# Reading an antibody interface with YebV

The binder covers a surface of YebV, an uncharacterized *Escherichia coli* protein, built mostly from strands and loops, with a small helical contribution. Nonpolar side chains lie there among charged and polar ones.

Target sequence: MKTSVRIGAFEIDDGELHGESPGDRTLTIPCKSDPDLCMQLDAWDAETSIPALLNGEHSVLYRTRYDQQSDAWIMRLA

The binder is an antibody Fv, with this starting design: VH: EVQLVQSGAEVKKPGSSVKVSCKASGYTSTDYYLSWVRQAPGQGLEWMGEIDTSDGSTYYAQKFQGRVTITADESTSTAYMELSSLRSEDTAVYYCARTEYSGDPALLYWGQGTLVTVSS VL: NFMLTQPHSVSESPGKTVTISCTRSSGNIKFDFIQWYQQRPGSAPTTVIYRIDERPSGVPDRFSGSIDSSSNSASLTISGLKTEDEADYYCQSYDNKLRVAVFGGGTKLTVL

Structure prediction before any mutation:
Amino acid sequence: MKTSVRIGAFEIDDGELHGESPGDRTLTIPCKSDPDLCMQLDAWDAETSIPALLNGEHSVLYRTRYDQQSDAWIMRLA
Amino acid sequence: EVQLVQSGAEVKKPGSSVKVSCKASGYTSTDYYLSWVRQAPGQGLEWMGEIDTSDGSTYYAQKFQGRVTITADESTSTAYMELSSLRSEDTAVYYCARTEYSGDPALLYWGQGTLVTVSS
Amino acid sequence: NFMLTQPHSVSESPGKTVTISCTRSSGNIKFDFIQWYQQRPGSAPTTVIYRIDERPSGVPDRFSGSIDSSSNSASLTISGLKTEDEADYYCQSYDNKLRVAVFGGGTKLTVL
Repeated sequence: MKTSVRIGAFEIDDGELHGESPGDRTLTIPCKSDPDLCMQLDAWDAETSIPALLNGEHSVLYRTRYDQQSDAWIMRLA
Repeated sequence: EVQLVQSGAEVKKPGSSVKVSCKASGYTSTDYYLSWVRQAPGQGLEWMGEIDTSDGSTYYAQKFQGRVTITADESTSTAYMELSSLRSEDTAVYYCARTEYSGDPALLYWGQGTLVTVSS
Repeated sequence: NFMLTQPHSVSESPGKTVTISCTRSSGNIKFDFIQWYQQRPGSAPTTVIYRIDERPSGVPDRFSGSIDSSSNSASLTISGLKTEDEADYYCQSYDNKLRVAVFGGGTKLTVL
């Protein structure tokens, strides 16, 4: 599902939500959407909690992995 | 709206402890962070620590580690901050403040403050 | 961890516009949500801006927030200044890795 994502002053409109159950949902953040955001995600770690707005609603994200084939970060929703 | 009401002013001697309460009333729909922030006379705001009401996890500023304990009682919608081994420099107004949601950095709701005076 | 630096004081006349800066010492301010609190003398703080530029209900739209990446700073802008805006203003960020809030030192706004 296509998702608007806001982290701090960054905003992208092409995040992708996957999964349907709470606790199983992941968010894909394409690096092409904002290379500076992608670099910041790379500088953080898996333990850093990241407050975000997904389609304007509060969420907390944790970094899980970088997917080299899609050039995107895969995030876990808390 | 959420309202935070704190316990009354206290006068304490050096070496003693103080426990300040913060009771939430009004609409409360989710788990949140509850922080304690103090302000010494003529000084700025100083964050002491927080509790995440979703799981009871606590995080303290290094300056207060070992002297501060923050707790919450969900059954009464009341949080507490206890500061031990009081010194004169602990004289301050102590505020509770909370977020709308756990994981949210914004302290949207503030208590009225509690003056704690530490004097011999 | 990082510090947030604010000017000690600013002043401006009623009806004019003032901007209060909040500079982050290390790391890029663009990635964090920034809050602004107003504290009138003898009163508890109240929130006037959160998430960089959002206003809580009841805060007039003459209060606005912004980020300047080139100076690594956030700003609170108050237009159409009123005498009741005379207060101390604090910016705040949060270190998500350490789970600690970071406050600026505060700015005294005088409305002449």

Binder residues carry H: for the heavy chain or L: for the light chain, and unprefixed residues belong to the target. Numbering runs sequentially along each chain rather than following an antibody scheme. All structures and binding changes here are computed by a model, not measured.

## CDR-H3 and CDR-L1

Does variant 1, with H:p.Gly103His and L:p.Phe33Ile, bind the target less well than the starting design?

Result: Yes, it is predicted to bind less well, so the starting design remains the running best. H:His103 adds a hydrogen bond to Ser49 and rests against Val60, where glycine made little contact. However, L:Ile33 touches only Pro51, whereas phenylalanine also covered Arg6 and Gly8. Losing the broad ring may outweigh the gain, though neither mutation is tested alone.

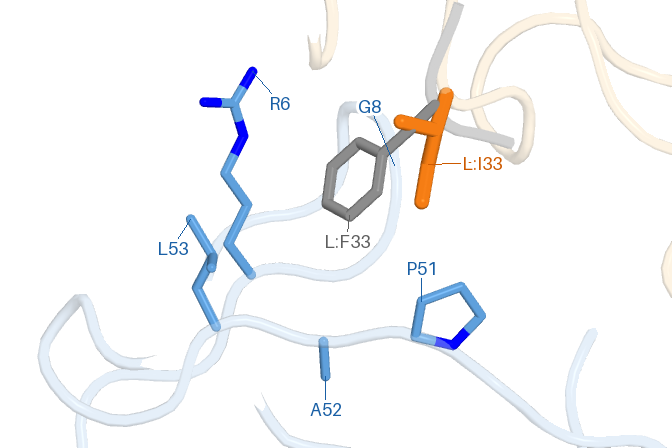
L:p.Phe33Ile, with the old side chain in gray, the new one in orange, and target residues including Arg6, Gly8 and Pro51 in blue. The close-ups each come from a single predicted structure, whose polar contacts are dashed; the description keeps to bonds found in a majority of the models.

How would you describe the impact on binding of variant 2, H:p.Tyr101Thr with H:p.Pro105Tyr?

Result: Strongly negative, by prediction, and neither mutation is kept. H:Thr101 only grazes His58, which the tyrosine lay against. H:Tyr105 preserves contact with Pro51 and adds hydrogen bonding to Ser49, but the backbone of L:Arg51 loses its bond to Arg6. Reduced cover of His58 or the loss of proline's rigidity could be responsible.

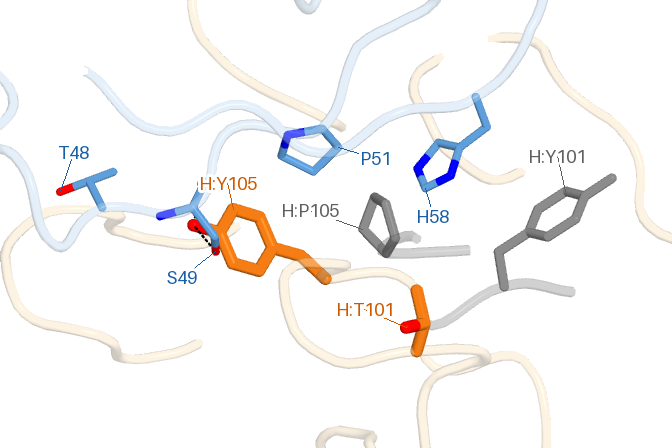
H:p.Pro105Tyr and H:p.Tyr101Thr beside target Ser49, Pro51 and His58.

Will L:p.Lys30Gly and L:p.Asn96Phe let variant 3 engage the target more strongly?

Result: No, probably less strongly in the model, and the running best stands. L:Gly30 retains the backbone-to-backbone hydrogen bond with Ala9 but lacks lysine's packing against Ala9 and Phe10. L:Phe96 trades a hydrogen bond to the Ser49 backbone for contact with Pro51. The missing lysine side chain and the added aromatic bulk are both plausible costs.

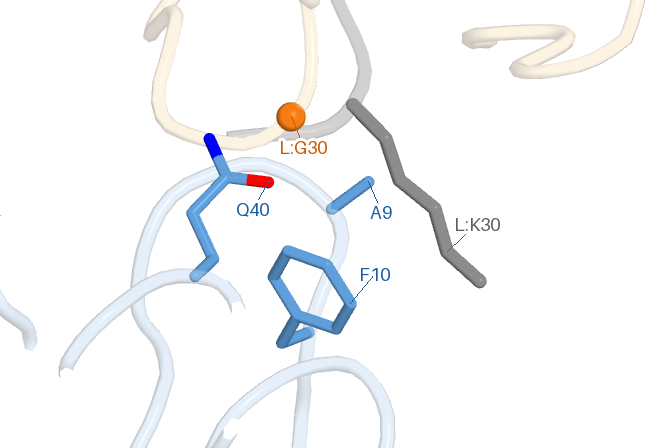
L:p.Lys30Gly near target Ala9, Phe10 and Gln40.

Suppose variant 4 swaps in L:p.Lys30Trp and L:p.Phe33Leu. Is that an upgrade for binding?

Result: No, it is a large predicted downgrade, and both mutations are dropped. The original residues reach Ala9, Phe10, Arg6, Gly8 and Pro51 between them. The model cannot place this variant reliably on the target, so no new contacts are available to explain the decline.

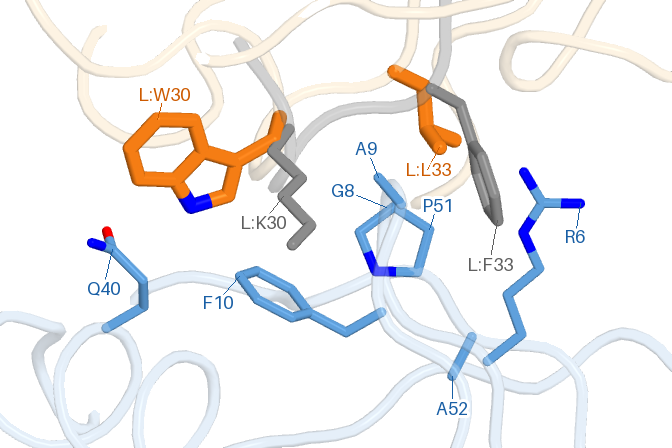
L:p.Lys30Trp and L:p.Phe33Leu with target Arg6, Ala9, Phe10 and Pro51.

## Around His58 and Arg6

Does variant 5, with H:p.Asp104Gln and L:p.Glu54Met, bind less well than the running best?

Result: Yes, its computed binding is weaker, and it is set aside. H:Gln104 stays against His58 and adds a hydrogen bond through its own backbone, while H:Tyr101 loses its packing there. L:Met54 cannot replace the glutamate's salt bridge with Arg6. Removing a negative charge beside that arginine is a likely contributor.

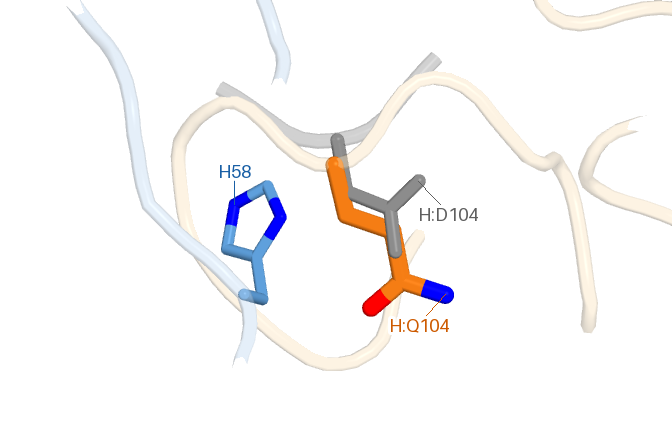
H:p.Asp104Gln next to target His58.

What impact do H:p.Tyr101Asn and L:p.Arg99Phe have on binding in variant 6?

Result: Most likely negligible, according to the model, so the running best is unchanged. H:Asn101 lies against His58 as tyrosine did, and light-chain position 99 only brushes Ser49 with either side chain. This suggests that contact with His58 does not require an aromatic ring.

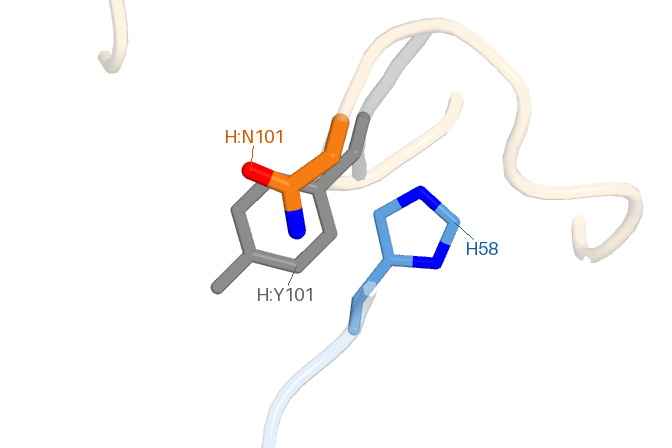
H:p.Tyr101Asn next to target His58.

## The Gln40 patch and the neighbouring strands

Will L:p.Phe31Ile let variant 7 engage the target more strongly?

Result: Yes, stronger binding is predicted, and this becomes the running best. Phenylalanine touched Phe10, Asp36, Leu37, Gln40 and Trp44, whereas L:Ile31 keeps only Gln40 and Trp44. The contacts alone do not explain the gain, though a compact, branched side chain may fit this patch more comfortably.

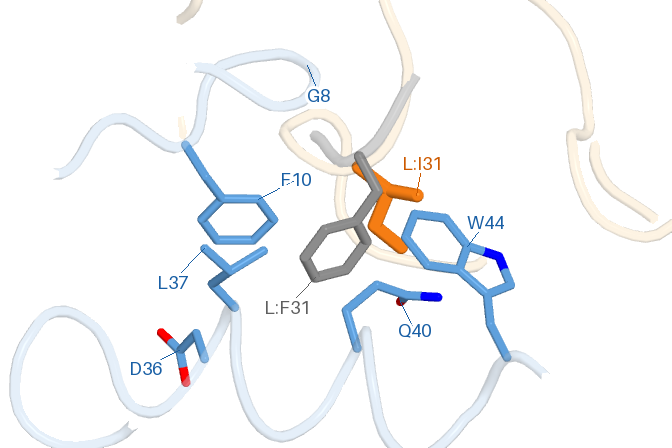
L:p.Phe31Ile among target Phe10, Asp36, Leu37, Gln40 and Trp44.

Suppose variant 8 brings in H:p.Tyr33Asp and L:p.Ile31Phe. Is that an upgrade?

Result: Yes, it is a predicted upgrade, and both mutations enter the running best. L:Phe31 regains Phe10, Asp36 and Leu37 while giving up Trp44. H:Asp33 has no lasting target contact, where tyrosine skimmed Ser49. Elsewhere, L:Lys30 forms a salt bridge with Asp34, and the H:Ser102 backbone bonds to His58.

Because L:Phe31 is restored, this design differs from the start only by H:p.Tyr33Asp. That mutation therefore accounts for its advantage over the start, presumably by an indirect route.

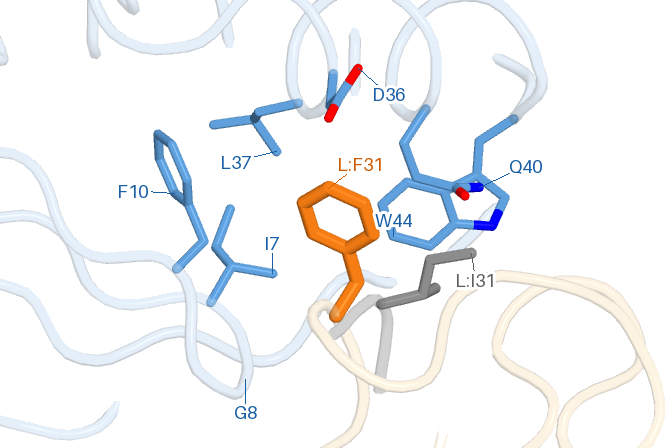
L:p.Ile31Phe among target Phe10, Asp36, Leu37, Gln40 and Trp44.

Does variant 9, with L:p.Phe33Met and L:p.Arg51Ile, bind less well than the running best?

Result: Yes, far less well in the model, and it is discarded. L:Phe33 spanned Arg6, Ile7, Gly8, Pro51 and Ala52, but methionine reaches only Pro51. L:Ile51 keeps its backbone hydrogen bond to Arg6 while shifting from Leu53 to His58, and H:Ser102 loses its bond to His58. As in variant 1, the flat ring seems hard to replace, although either mutation could be costly.

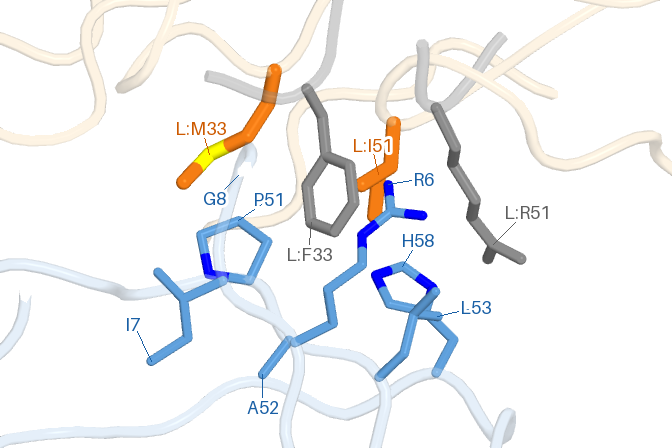
L:p.Phe33Met and L:p.Arg51Ile with target Arg6, Pro51, Leu53 and His58.

How would you describe the effect on binding of variant 10, H:p.Ser102Trp with L:p.Phe31Tyr?

Result: It is expected to be negligible, and neither mutation is carried forward. H:Trp102 preserves the backbone hydrogen bond to His58 and extends to Val60 and Ala78. L:Tyr31 keeps phenylalanine's partners and adds a hydrogen bond to the Leu37 backbone. Such gains may merely repay the cost of ordering a large side chain and stripping water from a hydroxyl.

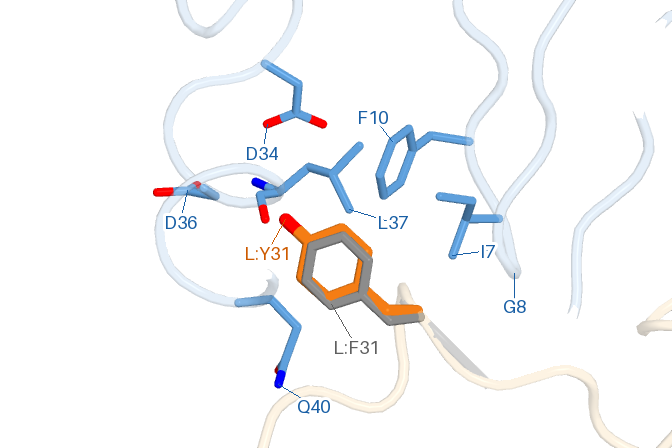
L:p.Phe31Tyr among target Phe10, Asp36, Leu37 and Gln40.

## Leu53 and His58

Will H:p.Asp104Gln on its own let variant 11 engage the target more strongly?

Result: No, slightly less strongly by prediction, so the aspartate stays. Glutamine still rests on His58 and adds a hydrogen bond to it, but L:Phe33 loses Ala52 and L:Ile67 loses Ala9. The negative charge may suit this neighbourhood a little better. The small penalty also suggests that L:p.Glu54Met contributes to the decline in variant 5, though the backgrounds differ.

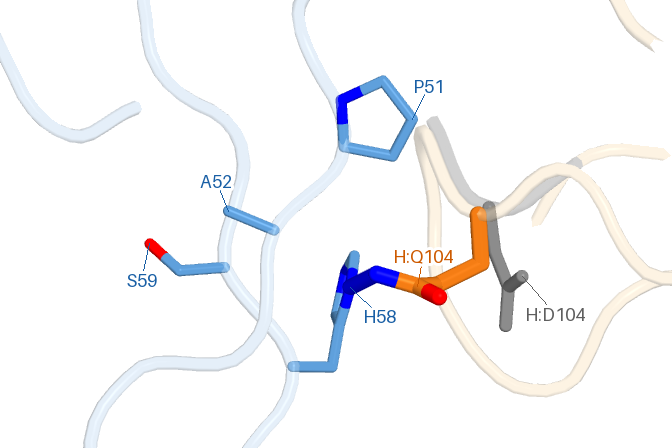
H:p.Asp104Gln near target Pro51, Ala52, His58 and Ser59.

Suppose variant 12 swaps in L:p.Arg51Thr. Is that an upgrade for binding?

Result: No, it is a steep downgrade in modelled binding, and arginine is retained. L:Thr51 still touches Leu53 but loses the backbone hydrogen bond to Arg6. H:Tyr101 and H:Ser102 also let go of His58, although H:Asp104 gains a bond there. Since the H:Ser102 bond disappears in variant 9 too, the long arginine side chain may help position both chains on the target.

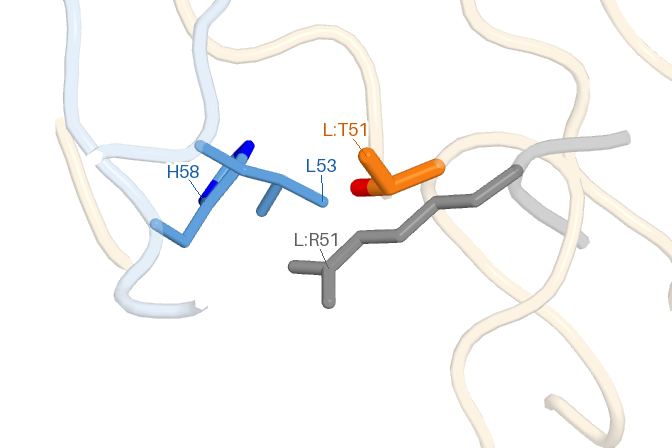
L:p.Arg51Thr beside target Leu53 and His58.

## CDR-L1 and CDR-L3

Does variant 13, with H:p.Thr99Ser and L:p.Asp32Asn, bind less well than the running best?

Result: No, it is predicted to bind better and becomes the running best. Heavy-chain position 99 has no persistent target contact before or after. L:Asn32 only grazes Gly8, much as aspartate grazed Gly8 and Ala9. The gains appear nearby: L:Lys30 meets Ala9, L:Tyr94 meets Pro51, and L:Asn96 bonds to the Ser49 backbone. Subtle loop adjustments may be responsible, but the credit cannot be divided between the mutations.

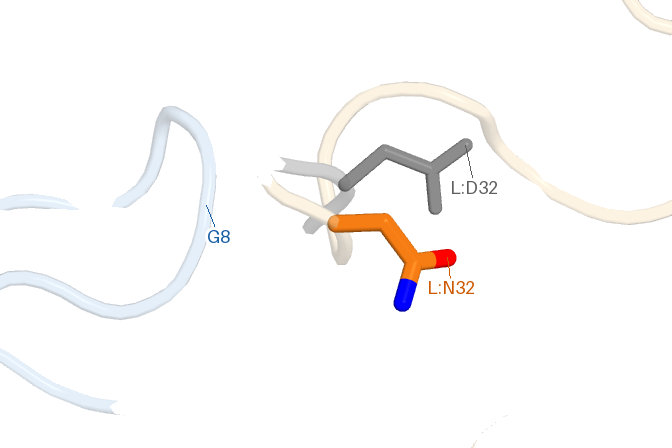
L:p.Asp32Asn beside target Gly8.

What is the impact on binding of variant 14, H:p.Tyr101Leu with L:p.Asn96Tyr?

Result: Negative, the model predicts, so neither is kept. H:Leu101 maintains contact with His58. L:Tyr96 stays against Trp44 and gains Pro51 but gives up the bond to Ser49. Meanwhile, L:Lys30 loses its packing with Ala9 and Phe10, and L:Phe33 loses Arg6. Together with variant 3, this hints that a ring at light-chain position 96 fits poorly, though both variants carry a second mutation.

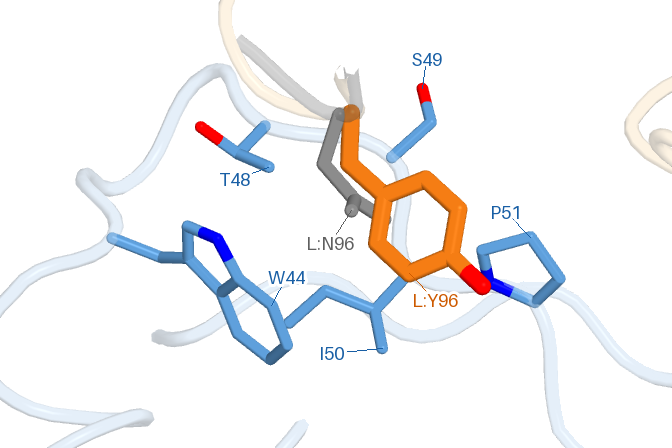
L:p.Asn96Tyr near target Trp44, Ser49 and Pro51.

Will L:p.Phe31Ile and L:p.Tyr94His let variant 15 engage the target more strongly?

Result: Yes, its computed binding is stronger, and both mutations are kept. L:Ile31 touches Phe10, Gln40 and Trp44, just as phenylalanine does in this background. L:His94 gives up tyrosine's contact with Pro51, and L:Asn96 loses its bond to Ser49, so added contacts cannot explain the gain. Variant 7 points to isoleucine as a plausible contributor, but the mutations are not separated here.

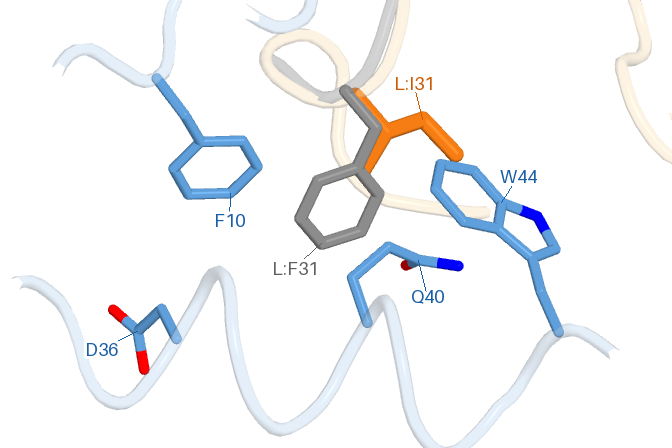
L:p.Phe31Ile among target Phe10, Asp36, Gln40 and Trp44.

## The whole interface

Variant 15 is the overall best, with a confidently modelled interface and far better predicted binding than the start. It carries H:p.Tyr33Asp, H:p.Thr99Ser, L:p.Phe31Ile, L:p.Asp32Asn and L:p.Tyr94His.

Final design: VH: EVQLVQSGAEVKKPGSSVKVSCKASGYTSTDYDLSWVRQAPGQGLEWMGEIDTSDGSTYYAQKFQGRVTITADESTSTAYMELSSLRSEDTAVYYCARSEYSGDPALLYWGQGTLVTVSS VL: NFMLTQPHSVSESPGKTVTISCTRSSGNIKINFIQWYQQRPGSAPTTVIYRIDERPSGVPDRFSGSIDSSSNSASLTISGLKTEDEADYYCQSHDNKLRVAVFGGGTKLTVL

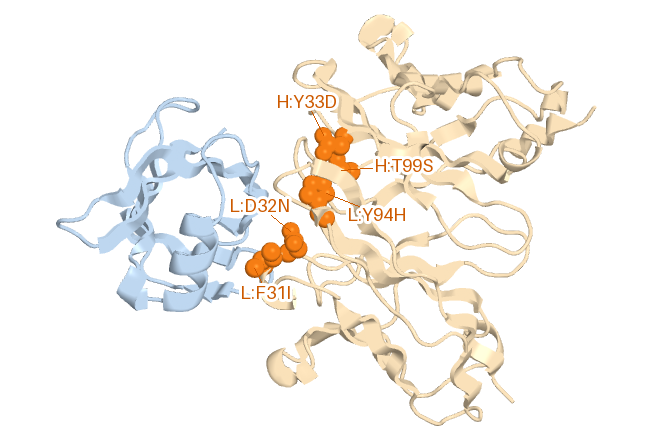
The final complex, with the target in pale blue, the binder in pale orange, and side chains that differ from the start as orange spheres.

Against YebV, the predictions favor a light chain that carries most of the interface. L:Phe33 supplies a flat aromatic face across Arg6, Gly8 and Pro51, and every variant replacing it fares worse, though always with a second mutation. L:Arg51 contacts Arg6 and Leu53, and the acidic L:Asp53 and L:Glu54 pair with Arg6. The long L:Lys30 lies along Ala9 and Phe10, while compact, nonpolar L:Ile31 appears to suit Gln40 and Trp44.

On the heavy chain, H:Tyr101, the H:Ser102 backbone and H:Asp104 hold His58, with H:Pro105 against Pro51. Positions 101 and 102 seem to tolerate some variety, and 104 slightly prefers aspartate to glutamine. Away from direct contact, the predictions favor H:Asp33 and the pairing of H:Ser99 with L:Asn32.

The predictions argue most directly against shortening L:Arg51 to threonine. More tentatively, they discourage replacing L:Phe33, L:Lys30 or H:Pro105, removing the charge of L:Glu54, or putting a ring in place of the small, polar L:Asn96. They also give little reason to chase extra hydrogen bonds at the expense of existing packing.